Biochemist: The standout feature of this site is a phenylalanine on the target's surface, an aromatic ring offered to whatever docks there. The target is a universal stress protein from Pseudomonadota, and the binder is a nanobody, numbered sequentially along the chain shown.

Target sequence: MLILLVAVDGSAYSDRALGYAMARVANSREAVELRLLNVQLPLGGVNVKLFISAESQQEYSREQGLEVLAASRERLAQAGIACQHHIGVGDPGQVIADYARSTGCAEVIMGTQGRGALAGAVMGSVAQKVVNLSPVPVVLVK

Starting nanobody: QVQLVETGGGLVQPGGSLRLSCTASGFTIGSSILTWYRQAPGKQRELVAVIIGSRSKTNYTDSVRGRFTISRDNTKNMVYLQMNSLKPEDTAVYYCNVNMGGSWGQGTQVTVSS

Structure prediction before any mutation:
């Protein structure tokens, strides 16, 4: 069983990354399981944490993450491709690398861009961090 | 892109009531985190009330608990602050905020005086 991790943020870049992963499933001799990961940023502001319980914060983050994953999960279901999903909270690059480590996935698949390139760079900051931190190969999809 | 417009402020006597409204544009408020803040002259902006999630969990700062009620109407894409038993210390510019973001509206002035 080959496990491929696909990071999804709802952007066109992550949609193309999912398409690449789906092609891998279709062309693989080995059984492949896709795992979708969406990373939600922690709620900002020290004051808000005092007003909102940890339980309510977790519930909110899960609701937001599931909303982001909805189209991707539907797309996989329509294609008959089994998947698991996870909503992480934290710094996206760090969470993606940590989840890749804990799940024993073979590869991380993600978009190369999303929020705009810096001068002289064509790779987004999350992608750069994942490449630096990932314990496994990273496939960046344009 | 996200814009917030606060309305409903005004001059009111102690013990009176006002209902503030906040209209959000550029997104659907849904189950978002919605907050009211206020800022009195010469003071820091302080959190007043919060409503969060699909189950509409709420909380309030101690000085307004029992007097103010935050609510939302997803069909109108609006959030409200019902303010009862108003006191002079409630005098401030009131602001709403969405998802703890950096976007702020112009606020609405509430003045409580005899």
């Amino acid at each position: 069983m080959l496990i491929l991790l696909v990071a999804v943020d709802g952007s066109a870049y992550s949609d193309r990354a999912l398409g690449y992963a789906m092609a891998r499933v279709a062309n693989s001799r080995e059984a492949v399981e896709l795992r979708l990961l969406n990373v939600q940023l922690p709620l900002g502001g020290v004051n808000v944490k005092l007003f909102i319980s940890a339980e309510s914060q977790q519930e909110y983050s899960r609701e937001q993450g599931l909303e982001v994953l909805a189209a991707s999960r539907e797309r996989l279901a329509q294609a008959g491709i089994a998947c698991q999903h996870h909503i992480g909270v934290g710094d996206p690059g760090q969470v993606i690398a940590d989840y890749a480590r804990s799940t024993g996935c073979a590869e991380v698949i993600m978009g190369t861009q999303g929020r705009g390139a810096l001068a002289g760079a064509v790779m987004g900051s999350v992608a750069q961090k994942v490449v630096n931190l990932s314990p496994v190969p990273v496939v960046l999809v344009k | 892109q996200v814009q917030l417009v606060e309305t409903g402020g005004g001059l009111v006597q102690p013990g009176g009531s006002l209902r503030l409204s906040c209209t959000a544009s550029g997104f659907t408020i849904g189950s978002s985190i919605l907050t009211w803040y206020r800022q009195a002259p010469g003071k820091q902006r302080e959190l007043v009330a919060v409503i969060i999630g699909s189950r509409s969990k709420t909380n309030y700062t101690d000085s307004v608990r029992g007097r103010f009620t935050i609510s939302r109407d997803n069909t109108k894409n609006m959030v409200y602050l019902q303010m009862n038993s108003l006191k002079p210390e409630d005098t401030a510019v009131y602001y709403c905020n969405v998802n703890m973001g950096g976007s702020w509206g112009q606020g609405t002035q509430v003045t409580v005086s005899s």

What surrounds that ring?

Structural biologist: It is Phe51. Around it lie target Leu43, Val48, Ile52 and Tyr60, with a more polar, acidic stretch at Glu59, Glu63, Gln64 and Glu67. A structure prediction model generates all the structures and outcomes here; none is measured. In the starting model, the nanobody's Leu47, Val50, Asn59 and Thr61 all meet Phe51.

Biochemist: Start with Asn59, in CDR2. What does isoleucine in place of Asn59 do?

Structural biologist: This substitution is computed to be unfavorable, so the starting nanobody remains the working design. Asn59 lies against target Phe51 and its side chain hydrogen-bonds to that residue's backbone. The variant's interface isn't predicted confidently enough to read new contacts. Isoleucine's side chain cannot hydrogen-bond, which may be the cost.

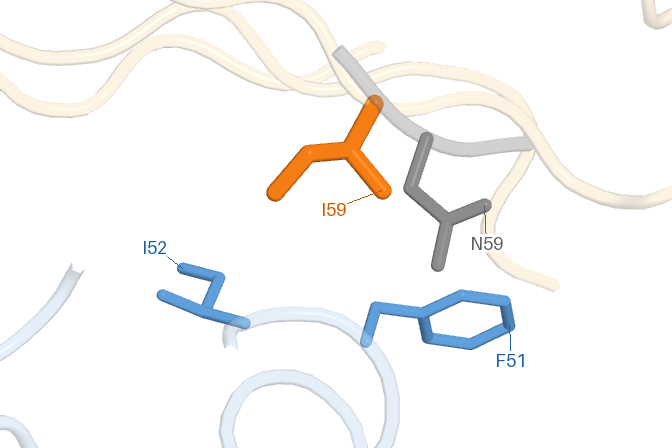
Isoleucine in place of Asn59 (old side chain gray, new one orange), with target Phe51 and Ile52 in blue. These views use one predicted model apiece and draw its polar contacts as dashes; a bond that most other predictions lack is treated as absent in the text.

Biochemist: The next variant pairs leucine in place of Arg55, in CDR2, with glycine in place of Asn99, in CDR3.

Structural biologist: Together they are computed to be neutral, and neither is carried forward. Arg55 forms a salt bridge with target Glu59, and Asn99 hydrogen-bonds to target Tyr60. Both contacts vanish. In their place, nanobody Ile33 gains a backbone hydrogen bond to Tyr60, and Leu47 reaches target Asn47. Those gains may offset the losses.

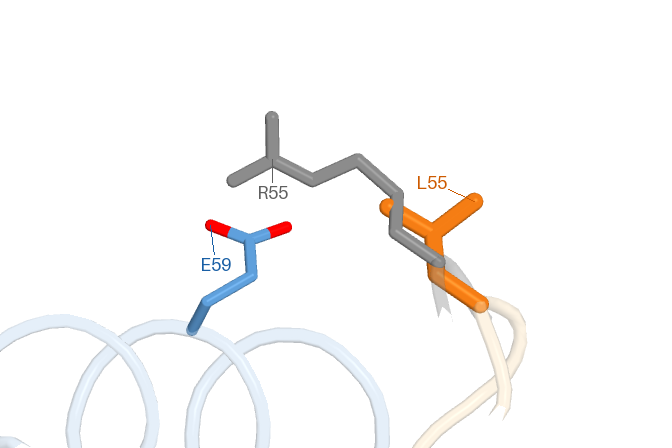
Leucine in place of Arg55, shown with target Glu59.

Biochemist: What about keeping the charge, with lysine in place of Arg55?

Structural biologist: The prediction is again neutral, and the working design keeps Arg55. Lysine preserves the salt bridge to target Glu59 and also lies against it, while nanobody Met100 picks up target Leu43 and Gly44. Since both side chains are positively charged, it makes sense that they are interchangeable here.

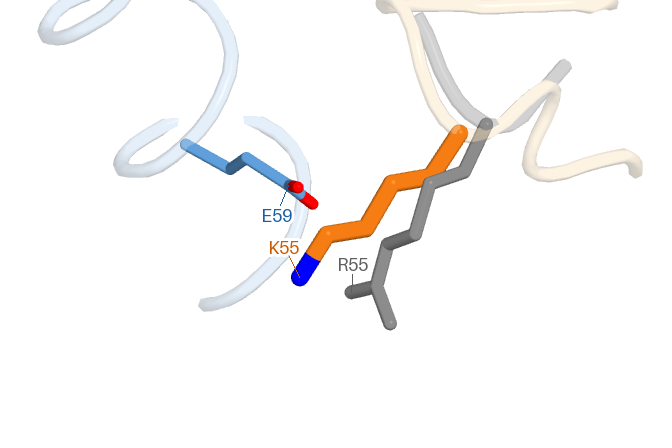
Lysine in place of Arg55, shown with target Glu59.

Biochemist: Now two trims: valine in place of Ile33, in CDR1, and serine in place of Lys57, in CDR2.

Structural biologist: Little changes; the pair is computed to be neutral and is left out. Ile33 touches target Leu43 and Tyr60, whereas the shorter valine keeps only Tyr60. Residue 57 just grazes target Ser56 either way. The lost Leu43 contact seems to matter little, though the pairing hides any opposing effects.

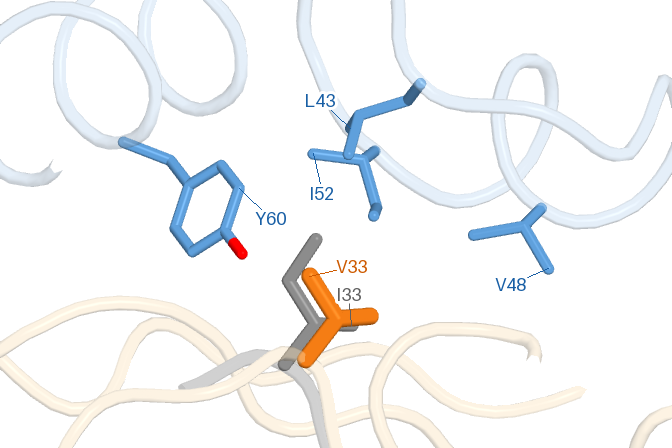
Valine in place of Ile33, shown with target Leu43, Val48, Ile52 and Tyr60.

Biochemist: Consider aspartate in place of Asn99, which swaps a neutral polar side chain for a negative one.

Structural biologist: That one is computed to be neutral too, and Asn99 stays. Either side chain hydrogen-bonds to target Tyr60, which probably explains the tie. Nanobody Ser31 also gains a hydrogen bond to target Gln64, with no visible benefit to the prediction.

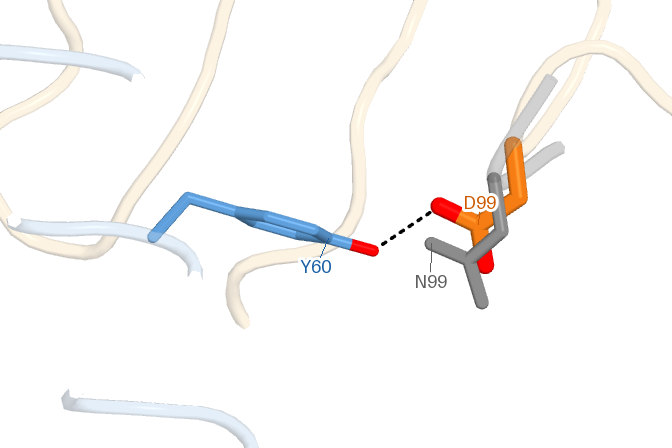
Aspartate in place of Asn99, shown with target Tyr60.

Biochemist: Try two leucines at once, in place of Ile33 and in place of Met100, the CDR3 residue that rests on target Val48.

Structural biologist: The pair is computed to be favorable, and both leucines enter the working design. Leu33 keeps Leu43 and Tyr60 and adds target Ile52; Leu100 keeps Val48 and adds Gly44. Fuller nonpolar contact is a plausible reason, but this variant can't divide the credit.

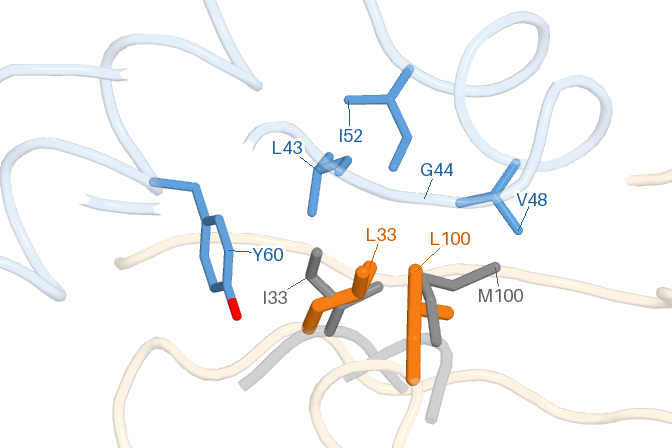
Leucine in place of Ile33 and of Met100, shown with target Leu43, Gly44, Val48, Ile52 and Tyr60.

Biochemist: Gly53, in CDR2, sits near target Glu63. How does arginine in place of Gly53 fare?

Structural biologist: It is computed to be strongly unfavorable, so Gly53 stays. On paper, a positive charge near a glutamate sounds attractive, yet arginine makes only the same light contact with Glu63 that glycine does. Ser31 gains a hydrogen bond to target Glu67, and Leu100 loses Gly44. These small shifts don't explain so large a drop.

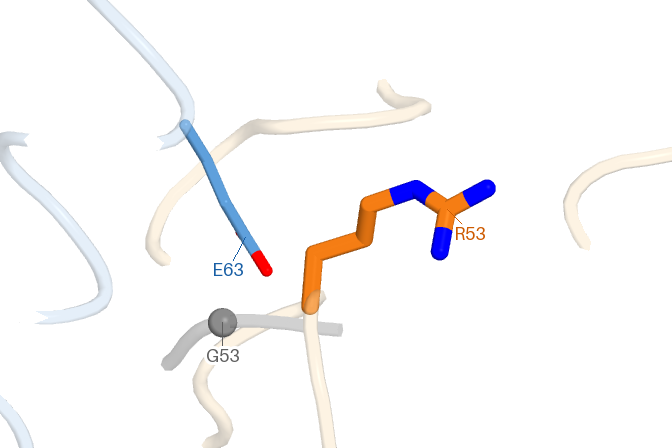
Arginine in place of Gly53, shown with target Glu63.

Biochemist: Here is a triple: tyrosine in place of Ser31, in CDR1, histidine in place of Lys57, and phenylalanine in place of Asn59.

Structural biologist: As a set, these substitutions are computed to be unfavorable, and none is kept. Tyr31 touches the target as lightly as Ser31 did, and His57 gains a hydrogen bond to target Glu59. Phe59 spreads over target Phe51, Ile52, Ser53 and Ser56 but gives up Asn59's hydrogen bond to the Phe51 backbone. That loss is one candidate cause, though three changes at once leave it unproven.

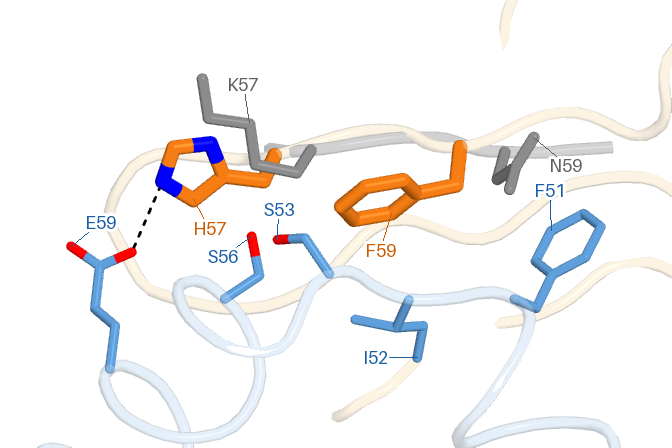
Phenylalanine in place of Asn59 and histidine in place of Lys57, shown with target Phe51, Ile52, Ser53, Ser56 and Glu59.

Biochemist: Val50, in CDR2, makes slight contact with target Phe51 and Ile52. What does leucine in place of Val50 do?

Structural biologist: Leucine here is computed to be favorable, and it joins the working design. Leu50 settles firmly against target Ile52, while nanobody Leu47 loses its contact with target Val48. As a single substitution, it earns the gain itself, probably because the larger nonpolar side chain fills more of the greasy surface.

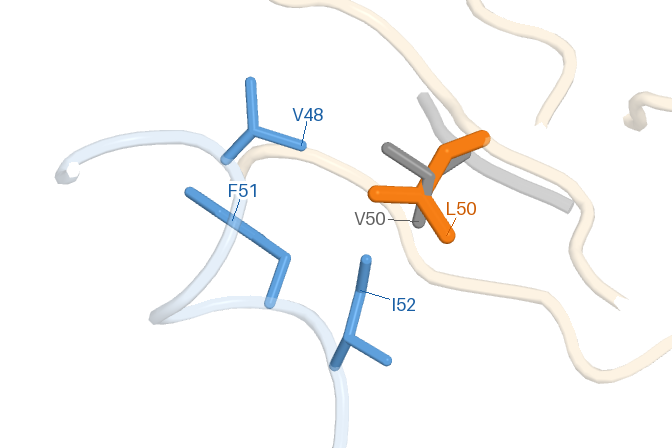
Leucine in place of Val50, shown with target Val48, Phe51 and Ile52.

Biochemist: Another triple: isoleucine in place of Ser31, aspartate in place of Asn99, and serine in place of Gly102, in CDR3.

Structural biologist: The prediction calls this trio favorable, and all three are carried forward. Ser31 only skims the target; Ile31 lies against target Glu63, Gln64 and Glu67, and its backbone hydrogen-bonds to Gln64. Asp99 keeps the Tyr60 hydrogen bond, Ser102 touches nothing, and Thr28 gains a hydrogen bond to Glu67. Most new contact is at residue 31, which makes it the likeliest contributor, but nothing here isolates it.

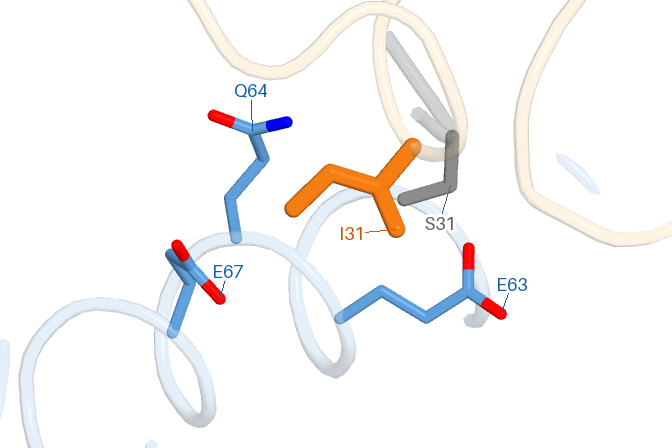
Isoleucine in place of Ser31, shown with target Glu63, Gln64 and Glu67.

Biochemist: Go back to residue 33, alone this time: isoleucine in place of Leu33.

Structural biologist: Reverting is computed to be unfavorable, so Leu33 stays. In the current model it touches target Ile52 and Tyr60; isoleucine trades Ile52 for Leu43. Leu50, Ile52 and Thr61 of the nanobody gain contacts, while Leu100 loses Gly44. Leucine's different branching may simply suit this pocket better, because the number of contacts alone doesn't explain the result.

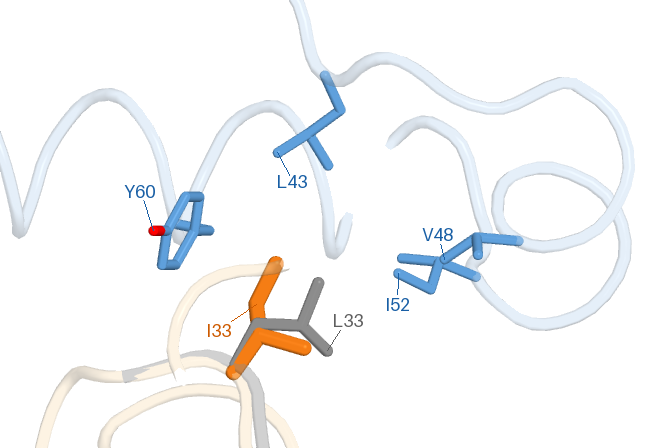
Isoleucine in place of Leu33, shown with target Leu43, Val48, Ile52 and Tyr60.

Biochemist: Next, three together: methionine in place of Leu33, leucine in place of Gly53, and arginine in place of Lys57.

Structural biologist: This combination is computed to be strongly unfavorable, and the working design is unchanged. The model doesn't place the variant confidently, so no new contacts can be read. Leu33's hold on target Ile52 and Tyr60 is at stake, as is the small residue at 53, but the blame can't be assigned.

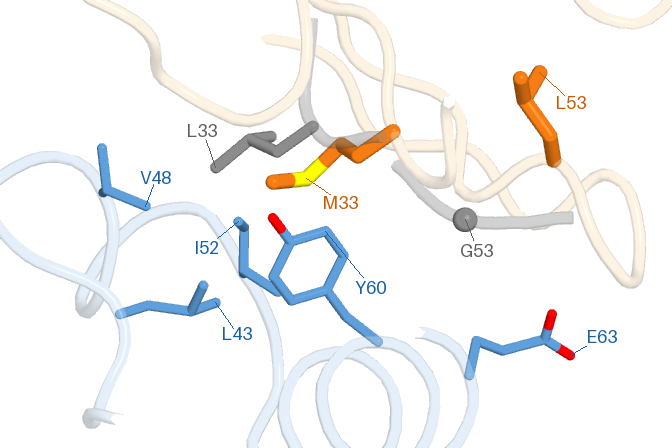
Methionine in place of Leu33 and leucine in place of Gly53, shown with target Leu43, Val48, Ile52, Tyr60 and Glu63.

Biochemist: What of leucine in place of Lys57 with valine in place of Leu100?

Structural biologist: The two are computed to be strongly unfavorable together, and both are dropped. Leu100 covers target Leu43, Gly44 and Val48; Val100 keeps none of them, presumably because it is shorter. Leu57 still only brushes Ser56. Hydrogen bonds from Thr28 and the Ile31 backbone also disappear. Residue 100 is the natural suspect, not a proven one.

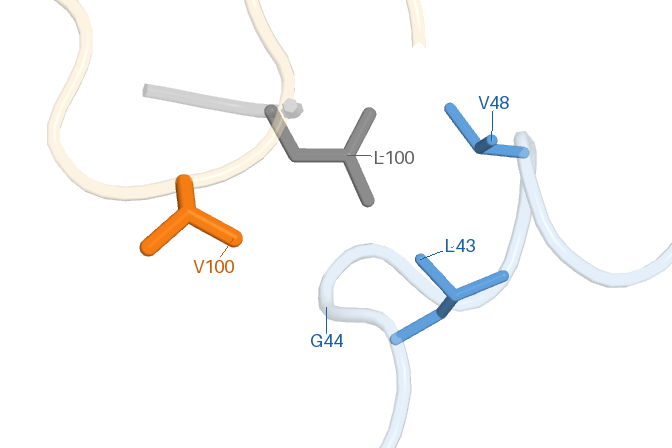
Valine in place of Leu100, shown with target Leu43, Gly44 and Val48.

Biochemist: Take phenylalanine in place of Asn59 by itself.

Structural biologist: Alone, it is computed to be strongly unfavorable, so Asn59 remains. Phe59 still meets target Phe51, ring to ring, but the hydrogen bond to the Phe51 backbone is gone, as is Thr28's to Glu67. Aromatic contact apparently doesn't repay the lost polar one.

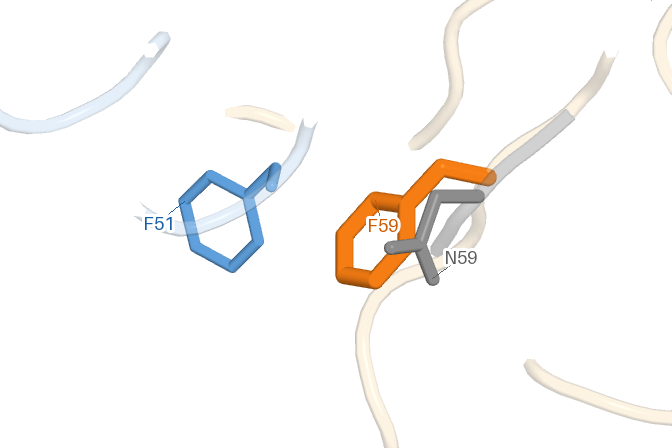
Phenylalanine in place of Asn59, shown with target Phe51.

Biochemist: Gly30, in CDR1, has no lasting contact with the target. What about arginine in place of Gly30?

Structural biologist: It is computed to be favorable and enters the working design. Arg30 comes only lightly against target Glu67, and Thr28 loses its hydrogen bond there. Attraction between opposite charges could account for the gain, though the contacts give it thin support.

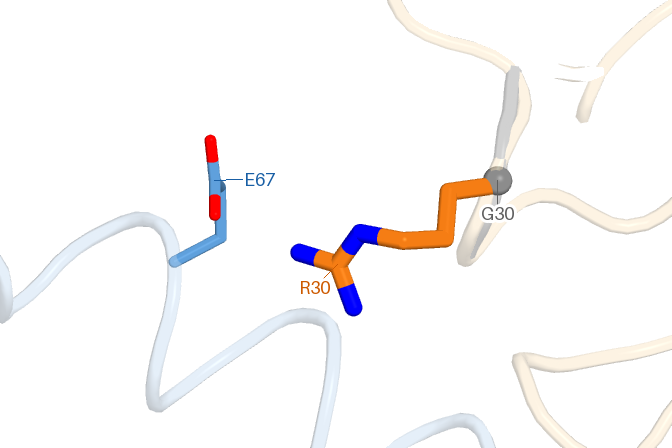
Arginine in place of Gly30, shown with target Glu67.

Biochemist: Now serine in place of Ile31, with arginine in place of both Ser54, in CDR2, and Lys57.

Structural biologist: The set is computed to be unfavorable, and the working design stands. Ser31 keeps Glu63 and gains a hydrogen bond to Glu67 but loses Gln64. Arg54 retains the backbone hydrogen bond to Glu63, not the one from Ser54's side chain. Arg57 merely skims Glu55, Ser56 and Glu59. The lost contacts at 31 and 54 may both contribute; the variant can't separate them.

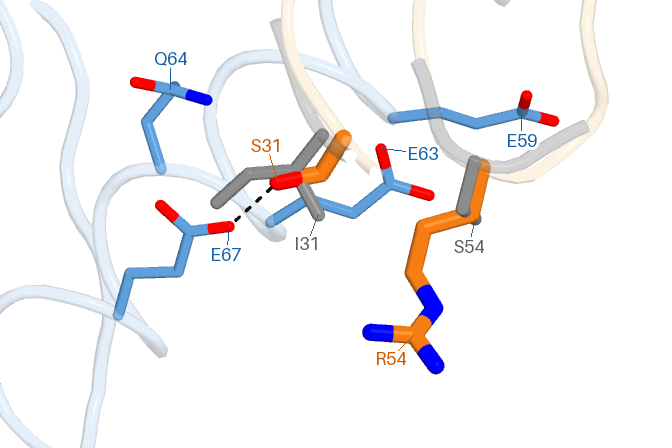
Serine in place of Ile31 and arginine in place of Ser54, shown with target Glu59, Glu63, Gln64 and Glu67.

Biochemist: Where does that leave the overall best?

Structural biologist: It is the working design with Arg30, Ile31, Leu33, Leu50, Asp99, Leu100 and Ser102, computed to be strongly favorable relative to the start.

Best design: QVQLVETGGGLVQPGGSLRLSCTASGFTIRISLLTWYRQAPGKQRELVALIIGSRSKTNYTDSVRGRFTISRDNTKNMVYLQMNSLKPEDTAVYYCNVDLGSSWGQGTQVTVSS

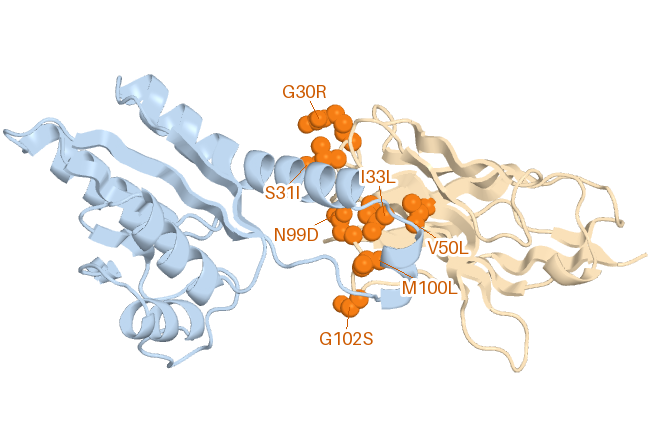
The whole final complex, target pale blue and nanobody pale orange, with side chains that differ from the start as orange spheres.

Biochemist: So what does this target want from a binder?

Structural biologist: The predictions favor a leucine-rich center with polar contacts around it. Leucine at 50 is supported on its own, and leucine at 33 beats isoleucine in a direct swap. Leucine at 100 looks good too, though it was only changed alongside other residues. These three cover target Ile52, Tyr60 and Val48.

Residue 59 should stay asparagine, touching Phe51 while hydrogen-bonding to its backbone; isoleucine and phenylalanine both fare worse alone.

Toward the acidic stretch, arginine at 30 helps by itself. Isoleucine at 31 and serine at 54 are reasonable choices, with less certainty. Positive charge isn't welcome everywhere, though: arginine at 53 is strongly unfavorable, so keep glycine there.

Residues 55 and 99 look forgiving. Arginine and lysine are equivalent at 55, as are asparagine and aspartate at 99, and even losing both contacts together came out neutral. Residue 57 was never tested alone, so it teaches little. Whether any of these designs truly binds remains unknown.